User: The target is a DUF3237 domain-containing protein from a Gammaproteobacteria bacterium.

Target sequence: MTVELVPLATARITLKEPLILEGTPMGTRMIFEVSEAEYFGDRLAGKLKGQAAADWLLVGPNNVGTLDIRATLETHDGALIYSAYKGRTDLSIAGSPIYVAPLYETGDERYLWLSKIQCVAKGIVEDNILNYEIYELK

Starting minibinder: GISNWSKEEFEEAIRLAPKMDKEEFIPVLIDYLKKEPDVDFTPESAKKVKKFVKKMNIYSFYAMASKLIIKVKKELKLLQ

Here is the predicted structure of the unmutated complex.
């Protein structure tokens, strides 16, 4: 059995300054709202829709960041696609990539195939700009 | 002004850095580095510090409490 990564899209995501909740029962929660997002790809292209988009990052005791992301995008041709997913980053390393496993939900028949696949993505962050390369896992 | 801070006040400001945005933090960090005895701070050092902090991964910036000073010193190549 082999696994293949098929390119799906790239994304450029702009993060706002976080809300930081220290000393919670779960650890330190950092909430990074998304102000802009754009997706580029032959099979998926679109932009952030609405204001309900953020990463509810949890910082663990060993500086392991667990990303917890929700957002909705509107495709270039008007479909709404909800995305919710988790990921990891090593916050002890300033240049550490972000690794996530995006899932997509939609009722738009043009994009139902997207709800049936598992994705993975690698992200690089410079300042407050996160750039993803998103792959379909086959 | 930061120019009148004691060493203790400056160290407290650095410990609180995760609660500042980068624009607020940059002058605090620069003033700290000017006073640090193992740092050969030059006229160009402030520009390099600003560029380095501005480009830092925002997740890492806010997660790294007291380690940021060491990272910036390495970027400036002032530590031997």
């Amino acid at each position: 059995m082999t696994v293949e990564l098929v390119p799906l899209a790239t994304a450029r995501i702009t993060l706002k300054e976080p809300l930081i909740l220290e000393g919670t029962p779960m650890g330190t929660r950092m909430i990074f709202e998304v102000s802009e997002a754009e997706y580029f790809g032959d099979r998926l292209a679109g932009k952030l829709k609405g204001q309900a988009a953020a990463d509810w990052l949890l910082v663990g005791p060993n500086n392991v960041g667990t990303l917890d992301i929700r957002a909705t995008l509107e495709t270039h041709d008007g479909a709404l696609i909800y995305s919710a997913y988790k990921g990891r980053t090593d916050l002890s390393i300033a240049g550490s990539p972000i690794y996530v496993a995006p899932l997509y939900e939609t009722g738009d028949e043009r994009y139902l195939w997207l709800s049936k696949i598992q994705c993975v993505a690698k992200g690089i962050v410079e300042d407050n700009i996160l750039n993803y390369e998103i792959y379909e896992l086959k | 002004g930061i120019s009148n801070w004691s060493k203790e006040e400056f160290e407290e400001a650095i410990r609180l850095a995760p609660k500042m945005d980068k624009e607020e933090f940059i002058p605090v960090l620069i003033d700290y580095l000017k006073k640090e005895p193992d740092v050969d701070f030059t006229p160009e050092s402030a520009k390099k510090v600003k560029k380095f902090v501005k480009k830092m991964n925002i997740y890492s910036f806010y997660a790294m409490a007291s380690k940021l000073i060491i990272k910036v010193k390495k970027e400036l190549k002032l530590l031997q």

Advisor: All structures and effects of sequence changes here are computed predictions, not measurements.

User: How does binding shift, if at all, with Met56→Arg/Met64→Trp in the binder?

Advisor: It is predicted to shift downward, so the starting design remains the reference, our best so far. There, Met56 forms a backbone hydrogen bond with the target's Asp127, and Met64 rests against the target's Ala94. This candidate cannot be placed reliably on the target. Tryptophan may be too bulky at 64, but the two swaps cannot be judged separately.

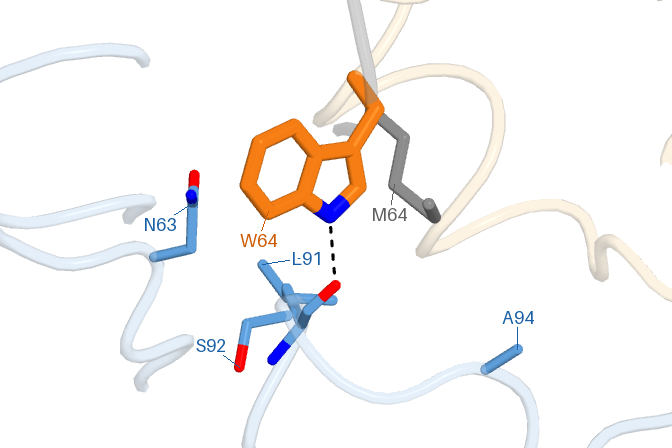
Met64→Trp, with the old side chain gray, the new one orange, and target residues Asn63, Leu91, Ser92 and Ala94 blue. Throughout, dashed lines are the polar contacts of just the one model drawn; the text counts only contacts that most of the models share.

User: Would Glu36→Asp/Ile58→Val be a gain or a loss for binding?

Advisor: A predicted loss. Glu36, in a binder loop, has no lasting contact, whereas Ile58 in helix 4 lies against the target's Phe32, Asp127 and Asn128. Valine is one carbon smaller and might fill that space less well, though no dependable structure emerges to show it.

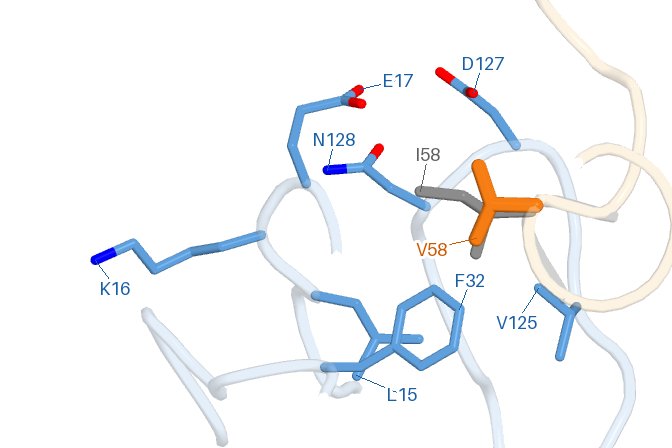
Ile58→Val beside the target's Phe32, Asp127 and Asn128.

User: Does Leu29→Tyr/Ile58→Val make a better or a worse binder?

Advisor: A worse binder, by prediction, with no clear bound arrangement. Leu29, in the binder's helix 2, has no regular contact with the target. Suspicion falls on the valine shared with the previous candidate, but neither candidate tests it alone.

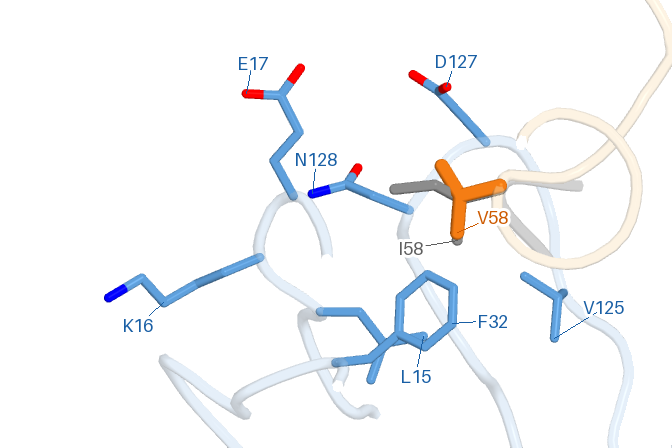
Ile58→Val among the target's Leu15, Phe32, Val125 and Asp127.

User: Which way does binding move with Asn57→Ala/Met64→Phe?

Advisor: Downward, in the prediction. The binder's loop residue Asn57 leans on the target's Val125, and alanine would offer less surface and no amide. Phenylalanine would replace flexible methionine with a rigid ring beside the target's Ala94. Either could hurt, and the modelled complex is too uncertain to say which.

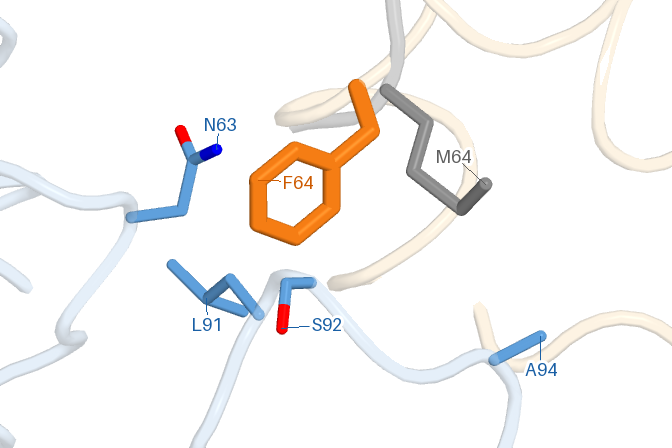
Met64→Phe near the target's Leu91, Ser92 and Ala94.

User: Is Lys19→Phe/Lys22→Phe a gain or a loss?

Advisor: A computed loss. Lys19 in helix 1 only grazes the target's Glu22, but Lys22 in helix 2 forms a salt bridge with the target's Asp127. The candidate finds no convincing placement, perhaps because uncharged rings are poor partners for those acidic groups.

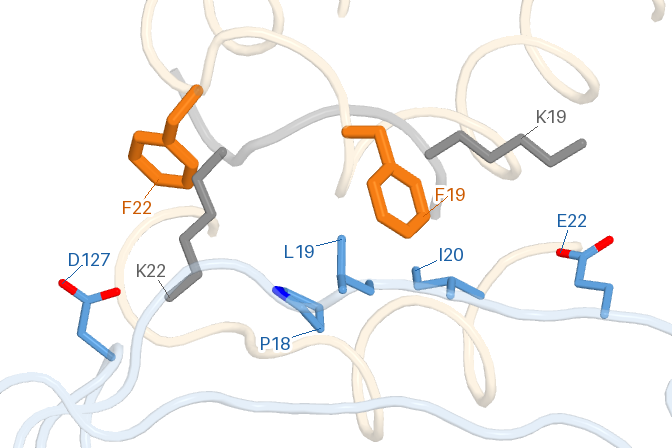
Lys19→Phe/Lys22→Phe laid onto the reference's pose, with the target's Ile20, Glu22 and Asp127.

User: Is the binder better or worse with Lys54→Tyr/Ala63→His?

Advisor: Predicted to be worse. Lys54 in helix 3 just brushes the target's Asp127, while Ala63 in helix 4 sets its methyl group against the target's Leu91. A larger, polar histidine may fit poorly there, although the new contacts cannot be determined.

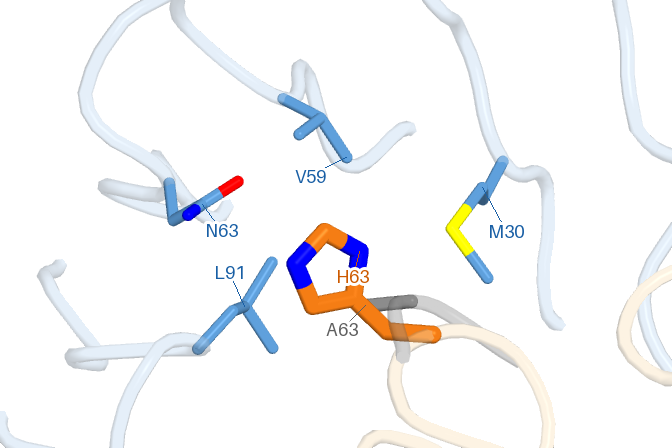
Ala63→His with the target's Met30, Val59, Asn63 and Leu91.

User: Does binding shift with Lys19→Tyr/Lys22→Arg?

Advisor: It is expected to shift downward. Arginine could in principle preserve the salt bridge to the target's Asp127, while tyrosine removes a charge near the target's Glu22. No trustworthy complex results, so keeping binder position 22 positive is apparently not enough in this pairing.

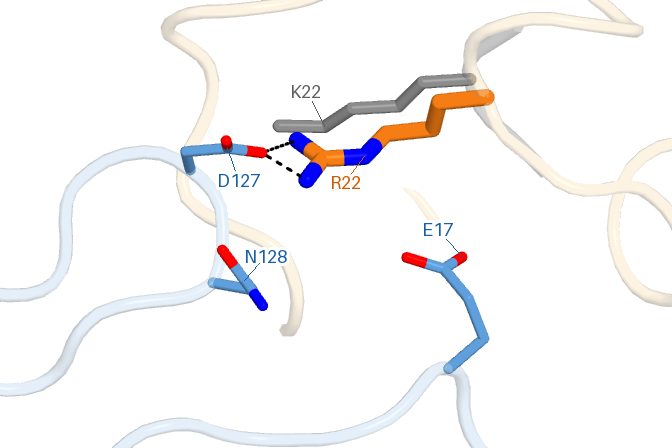
Lys22→Arg near the target's Glu17, Asp127 and Asn128.

User: Would Asn57→Val/Tyr59→Phe bring a gain or a loss?

Advisor: A loss is predicted, and the binder's placement becomes uncertain. Tyr59 in helix 4 nestles among the target's Leu15, Phe32, Leu57, Leu67, Ile98 and Val125 and hydrogen-bonds to its Asp55. Phenylalanine keeps the ring but lacks the hydroxyl for that bond. This is a plausible cost, though the valine at binder position 57 may also contribute.

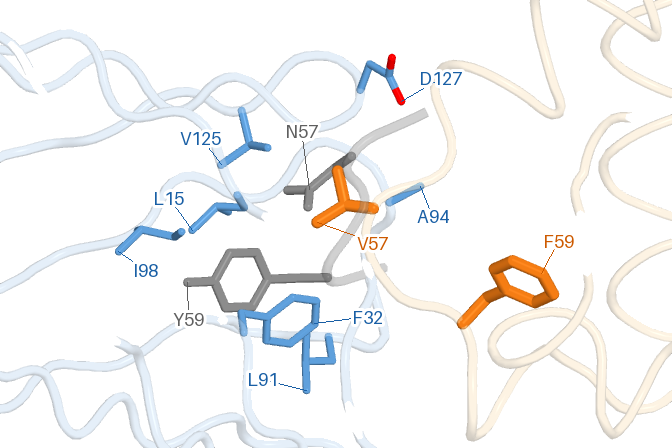
Asn57→Val/Tyr59→Phe laid onto the reference's pose, with the target's Leu15, Phe32, Ile98 and Val125.

User: Does Ser60→Thr/Ala65→Lys give a better or a worse binder?

Advisor: A better binder, by prediction, and it becomes the reference. Ser60 in helix 4 only skims the target's Leu91, Ile93 and Ala94. Threonine, with its extra methyl group, settles against that Leu91 and Ala94 and hydrogen-bonds to the latter's backbone. Binder position 65 has no steady contact before or after, so threonine is the likelier cause, although it is not tested alone.

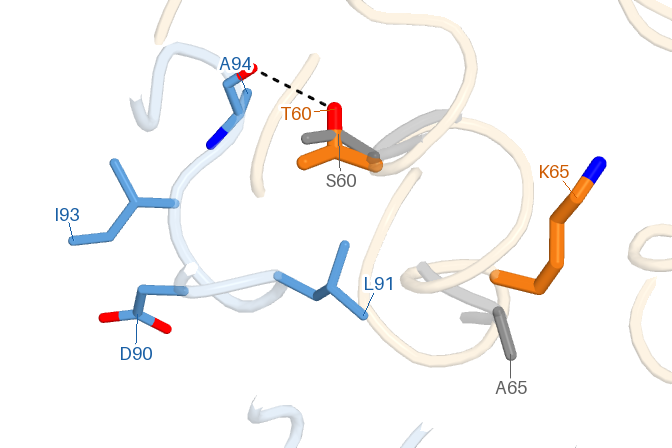
Ser60→Thr/Ala65→Lys with the target's Leu91, Ile93 and Ala94.

User: How does binding shift with Tyr62→Ala/Lys67→Asn?

Advisor: Upward, in the prediction, making this the new reference. Tyr62 hydrogen-bonds to the target's Glu17 and covers its Pro18, Ile20 and Met30; alanine instead meets the target's Ile20, Met30 and Phe32. Asn67 adds a hydrogen bond to the target's Asn63, where lysine had no stable partner.

The binder also repositions. Its Lys22 salt bridge and its Lys55 and Met56 backbone bonds to the target's Asp127 disappear. In exchange, its Asn57 bonds to the backbone of the target's Val125, and its Ile58 reaches the target's Leu15 and Pro18. Removing the large ring may let helix 4 seat better, though either swap could be responsible.

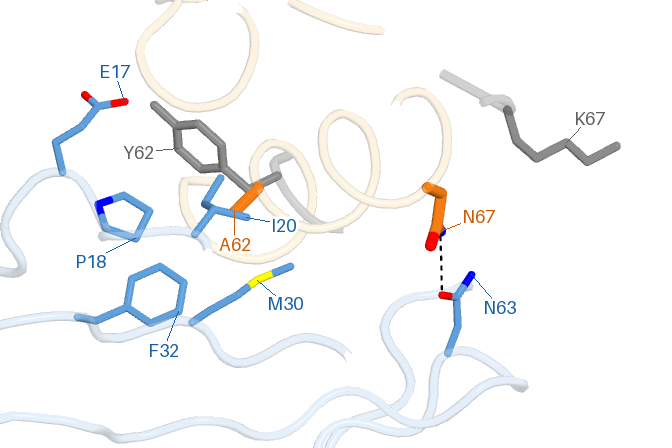
Tyr62→Ala/Lys67→Asn with the target's Glu17, Ile20, Met30, Phe32 and Asn63.

User: Is Ala62→Arg/Ala63→Leu a gain or a loss?

Advisor: A large predicted loss, with no credible bound structure. The binder's Ala62 faces the target's Ile20, Met30 and Phe32, and its Ala63 faces the target's Leu91. Longer side chains probably crowd this close fit, and arginine would also bring charge to a nonpolar patch.

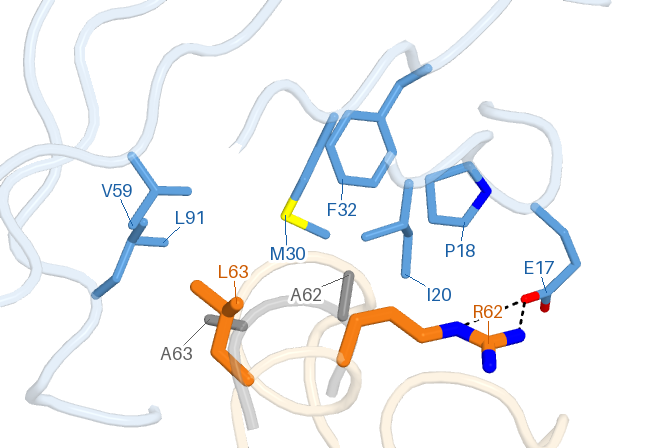
Ala62→Arg/Ala63→Leu with the target's Ile20, Met30, Phe32 and Leu91.

User: Does Asn57→His/Lys73→Ile leave the binder better or worse?

Advisor: Far worse, as modelled. In the reference, Asn57 hydrogen-bonds to the backbone of the target's Val125, and Lys73 in helix 4 forms a salt bridge with the target's Glu22. Isoleucine cannot make that bridge, and histidine may not reproduce the amide's geometry. Both explanations are inferences, since the binding mode is unresolved.

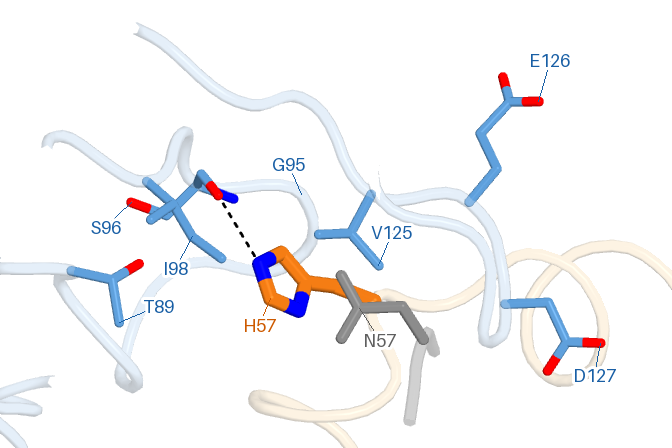
Asn57→His beside the target's Val125, Glu126 and Asp127.

User: Where does Met56→Ala/Ser66→Lys/Val72→Leu move binding?

Advisor: Upward, according to the prediction, and all three swaps enter the reference. Ser66 hydrogen-bonds to the target's Thr28, whereas the longer lysine lies along the target's Thr28 and Met30 and bonds to its Asn63. The binder's Asn67 gives up its own bond to that residue, and its Asn57 gains contact with the target's Glu126. Positions 56 and 72 stay out of contact, which suggests, without proving, that lysine's reach is what helps.

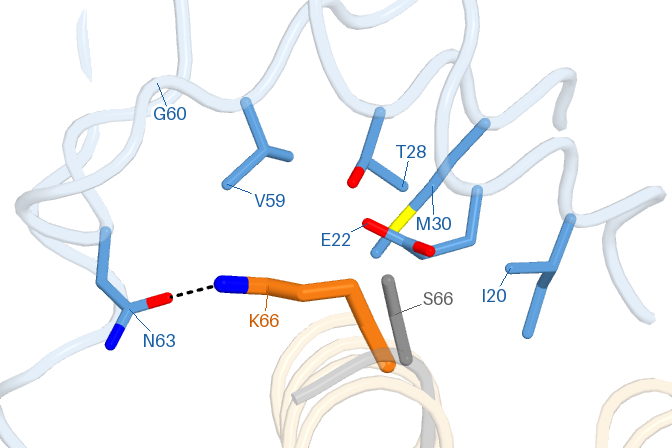
Ser66→Lys with the target's Thr28, Met30, Val59 and Asn63.

User: Would Glu11→Lys/Ile58→Val be a gain or a loss?

Advisor: Neither one; predicted binding is about the same, and the reference stands. Position 11 in helix 1 stays off the interface. Val58 keeps the backbone bond to the target's Asp127 and still meets its Leu15, Glu17, Phe32 and Asn128, but loses packing against its Pro18 and Asp127. Valine is thus tolerated here, so the earlier losses may reflect the earlier binding arrangement or the accompanying swaps.

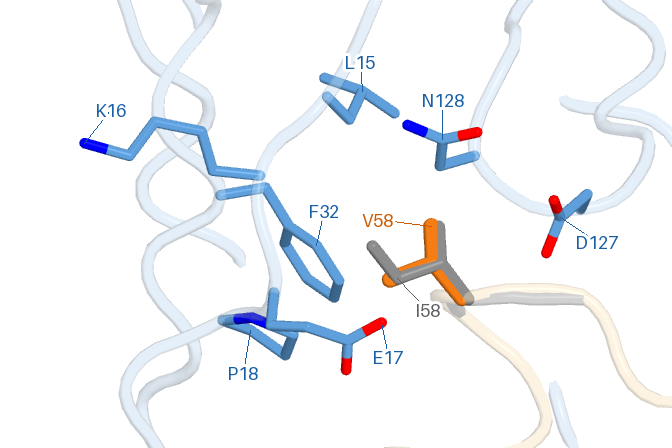
Ile58→Val among the target's Leu15, Pro18, Phe32 and Asp127.

User: Is Leu29→Tyr/Asn67→Gly a better or a worse binder?

Advisor: A better one in the prediction, and it takes over as the reference. Asn67 is only in glancing contact with the target's Asn63, and neither new residue steadily engages the target. Elsewhere, the binder's Phe52 and Thr60 gain packing against the target's Ala94, and Thr60 bonds to the backbone of the target's Gly95. The contacts do not reveal how the swaps bring this about.

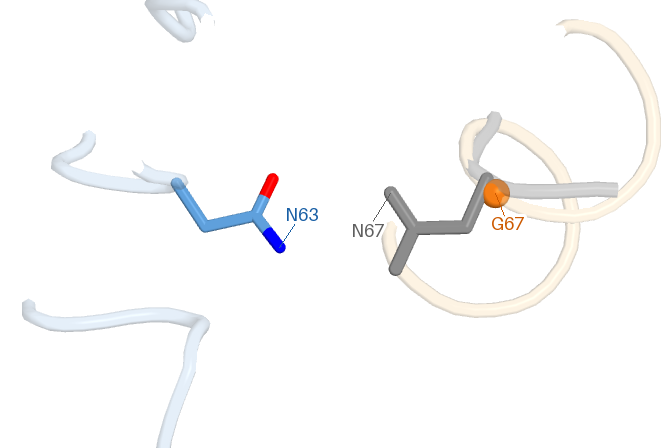
Asn67→Gly beside the target's Asn63.

User: How does binding respond to Ile58→Thr/Ala62→Lys?

Advisor: It is predicted to drop sharply, leaving no well-defined complex. Ile58 lies against the target's Leu15, Pro18 and Phe32, among others, and Ala62 against its Met30 and Phe32. A hydroxyl at one position and a long, charged chain at the other probably suit this hydrophobic surface poorly.

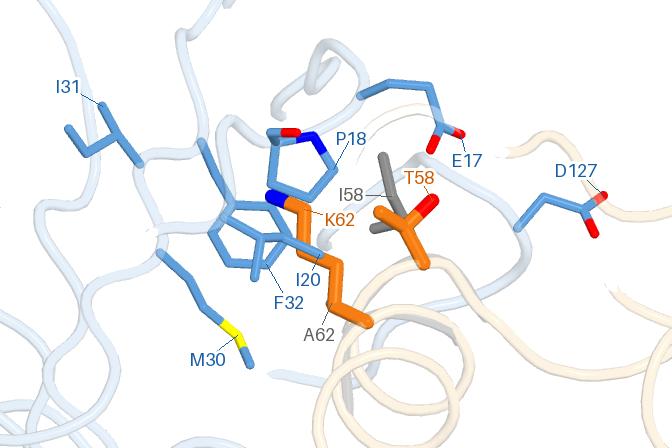
Ile58→Thr/Ala62→Lys laid onto the reference's pose, with the target's Pro18, Met30 and Phe32.

User: Does Asn57→Lys/Ile69→Val amount to a gain or a loss?

Advisor: A large computed loss. Lys57 keeps the bond to the backbone of the target's Val125 and adds a salt bridge with its Glu126, but leaves its Asp127. Val69 touches the target's Glu22, as isoleucine does. The binder's Pro18 and Tyr59 gain contact with the target's Ile20 and Leu91, respectively, while its Phe52 parts from the target's Ala94 and its Thr60 loses the bond to the target's Gly95. Loosening at that loop may outweigh the new bridge, but hardly explains so large a drop.

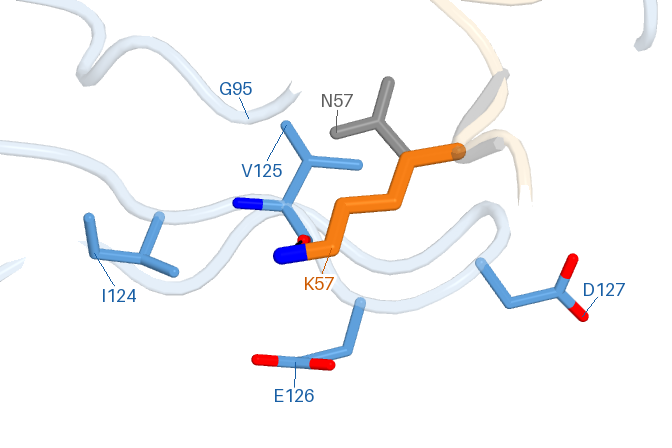
Asn57→Lys with the target's Gly95, Val125, Glu126 and Asp127.

User: Does Phe52→Gln/Ala63→Val/Ile70→Ala make the binder better or worse?

Advisor: Worse, by prediction, so the reference is unchanged. Gln52 in helix 3 loses phenylalanine's contact with the target's Ala94, Ala70 scarcely reaches the target's Glu22 where isoleucine rested, and Val63 still meets the target's Leu91. The binder's Tyr59 also reaches that leucine, but its Thr60 lets go of the target's Ala94 and Gly95, and its Ala62 leaves the target's Phe32. The thinner packing probably matters, though no single swap can be blamed.

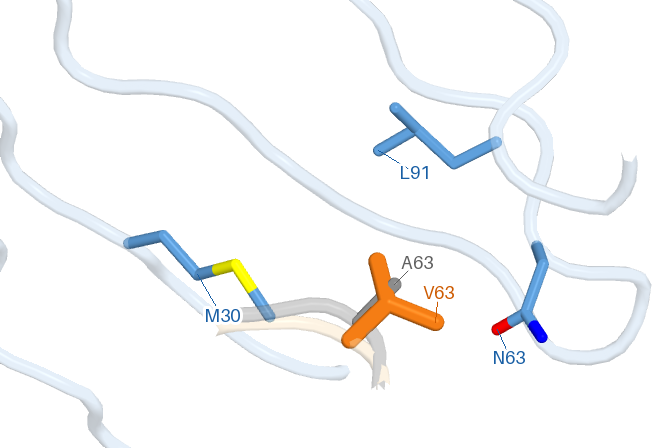
Ala63→Val with the target's Met30, Asn63 and Leu91.

User: Which design comes out best overall?

Advisor: The one carrying Leu29→Tyr/Met56→Ala/Ser60→Thr/Tyr62→Ala/Ala65→Lys/Ser66→Lys/Lys67→Gly/Val72→Leu. It is predicted to bind far better than the start, with a confidently modelled interface.

Its sequence: GISNWSKEEFEEAIRLAPKMDKEEFIPVYIDYLKKEPDVDFTPESAKKVKKFVKKANIYTFAAMKKGLIIKLKKELKLLQ

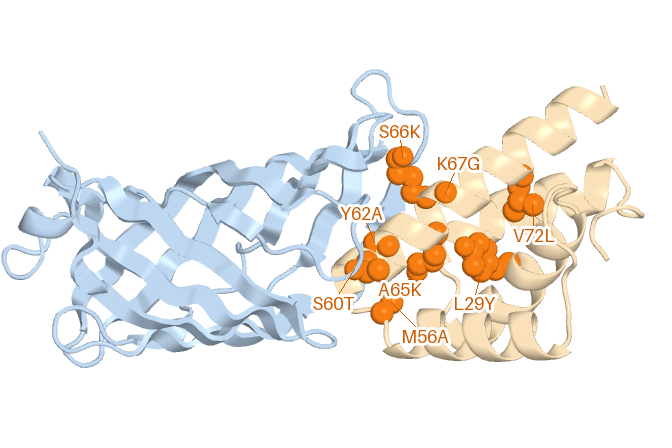
The whole final complex, with the target pale blue, the binder pale orange, and side chains that differ from the start as orange spheres.

User: What does this target want from a binder?

Advisor: The predictions favor an interface carried by helix 4 and the loop before it. They favor Asn57 bonding to the backbone of the target's Val125, a branched hydrophobic residue at 58 against its Leu15 and Phe32, and Tyr59 among its nonpolar strand residues, bonding to its Asp55. Binder Thr60 and Phe52 hold the target's loop around Ala94, while small alanines at 62 and 63 fit against its Met30, Phe32 and Leu91.

Farther along, the preferred design lays Lys65 on the target's Ile20 and extends Lys66 across its Thr28, Met30 and Val59 to its Asn63. The binder's Ile69, Ile70 and positively charged Lys73 surround the target's Glu22.

Since the swaps come in groups, single-position lessons remain tentative. Still, the predictions disfavor candidates that enlarge 62 or 63, make 58 polar, replace Asn57, or remove Tyr59's hydroxyl or Lys73's charge.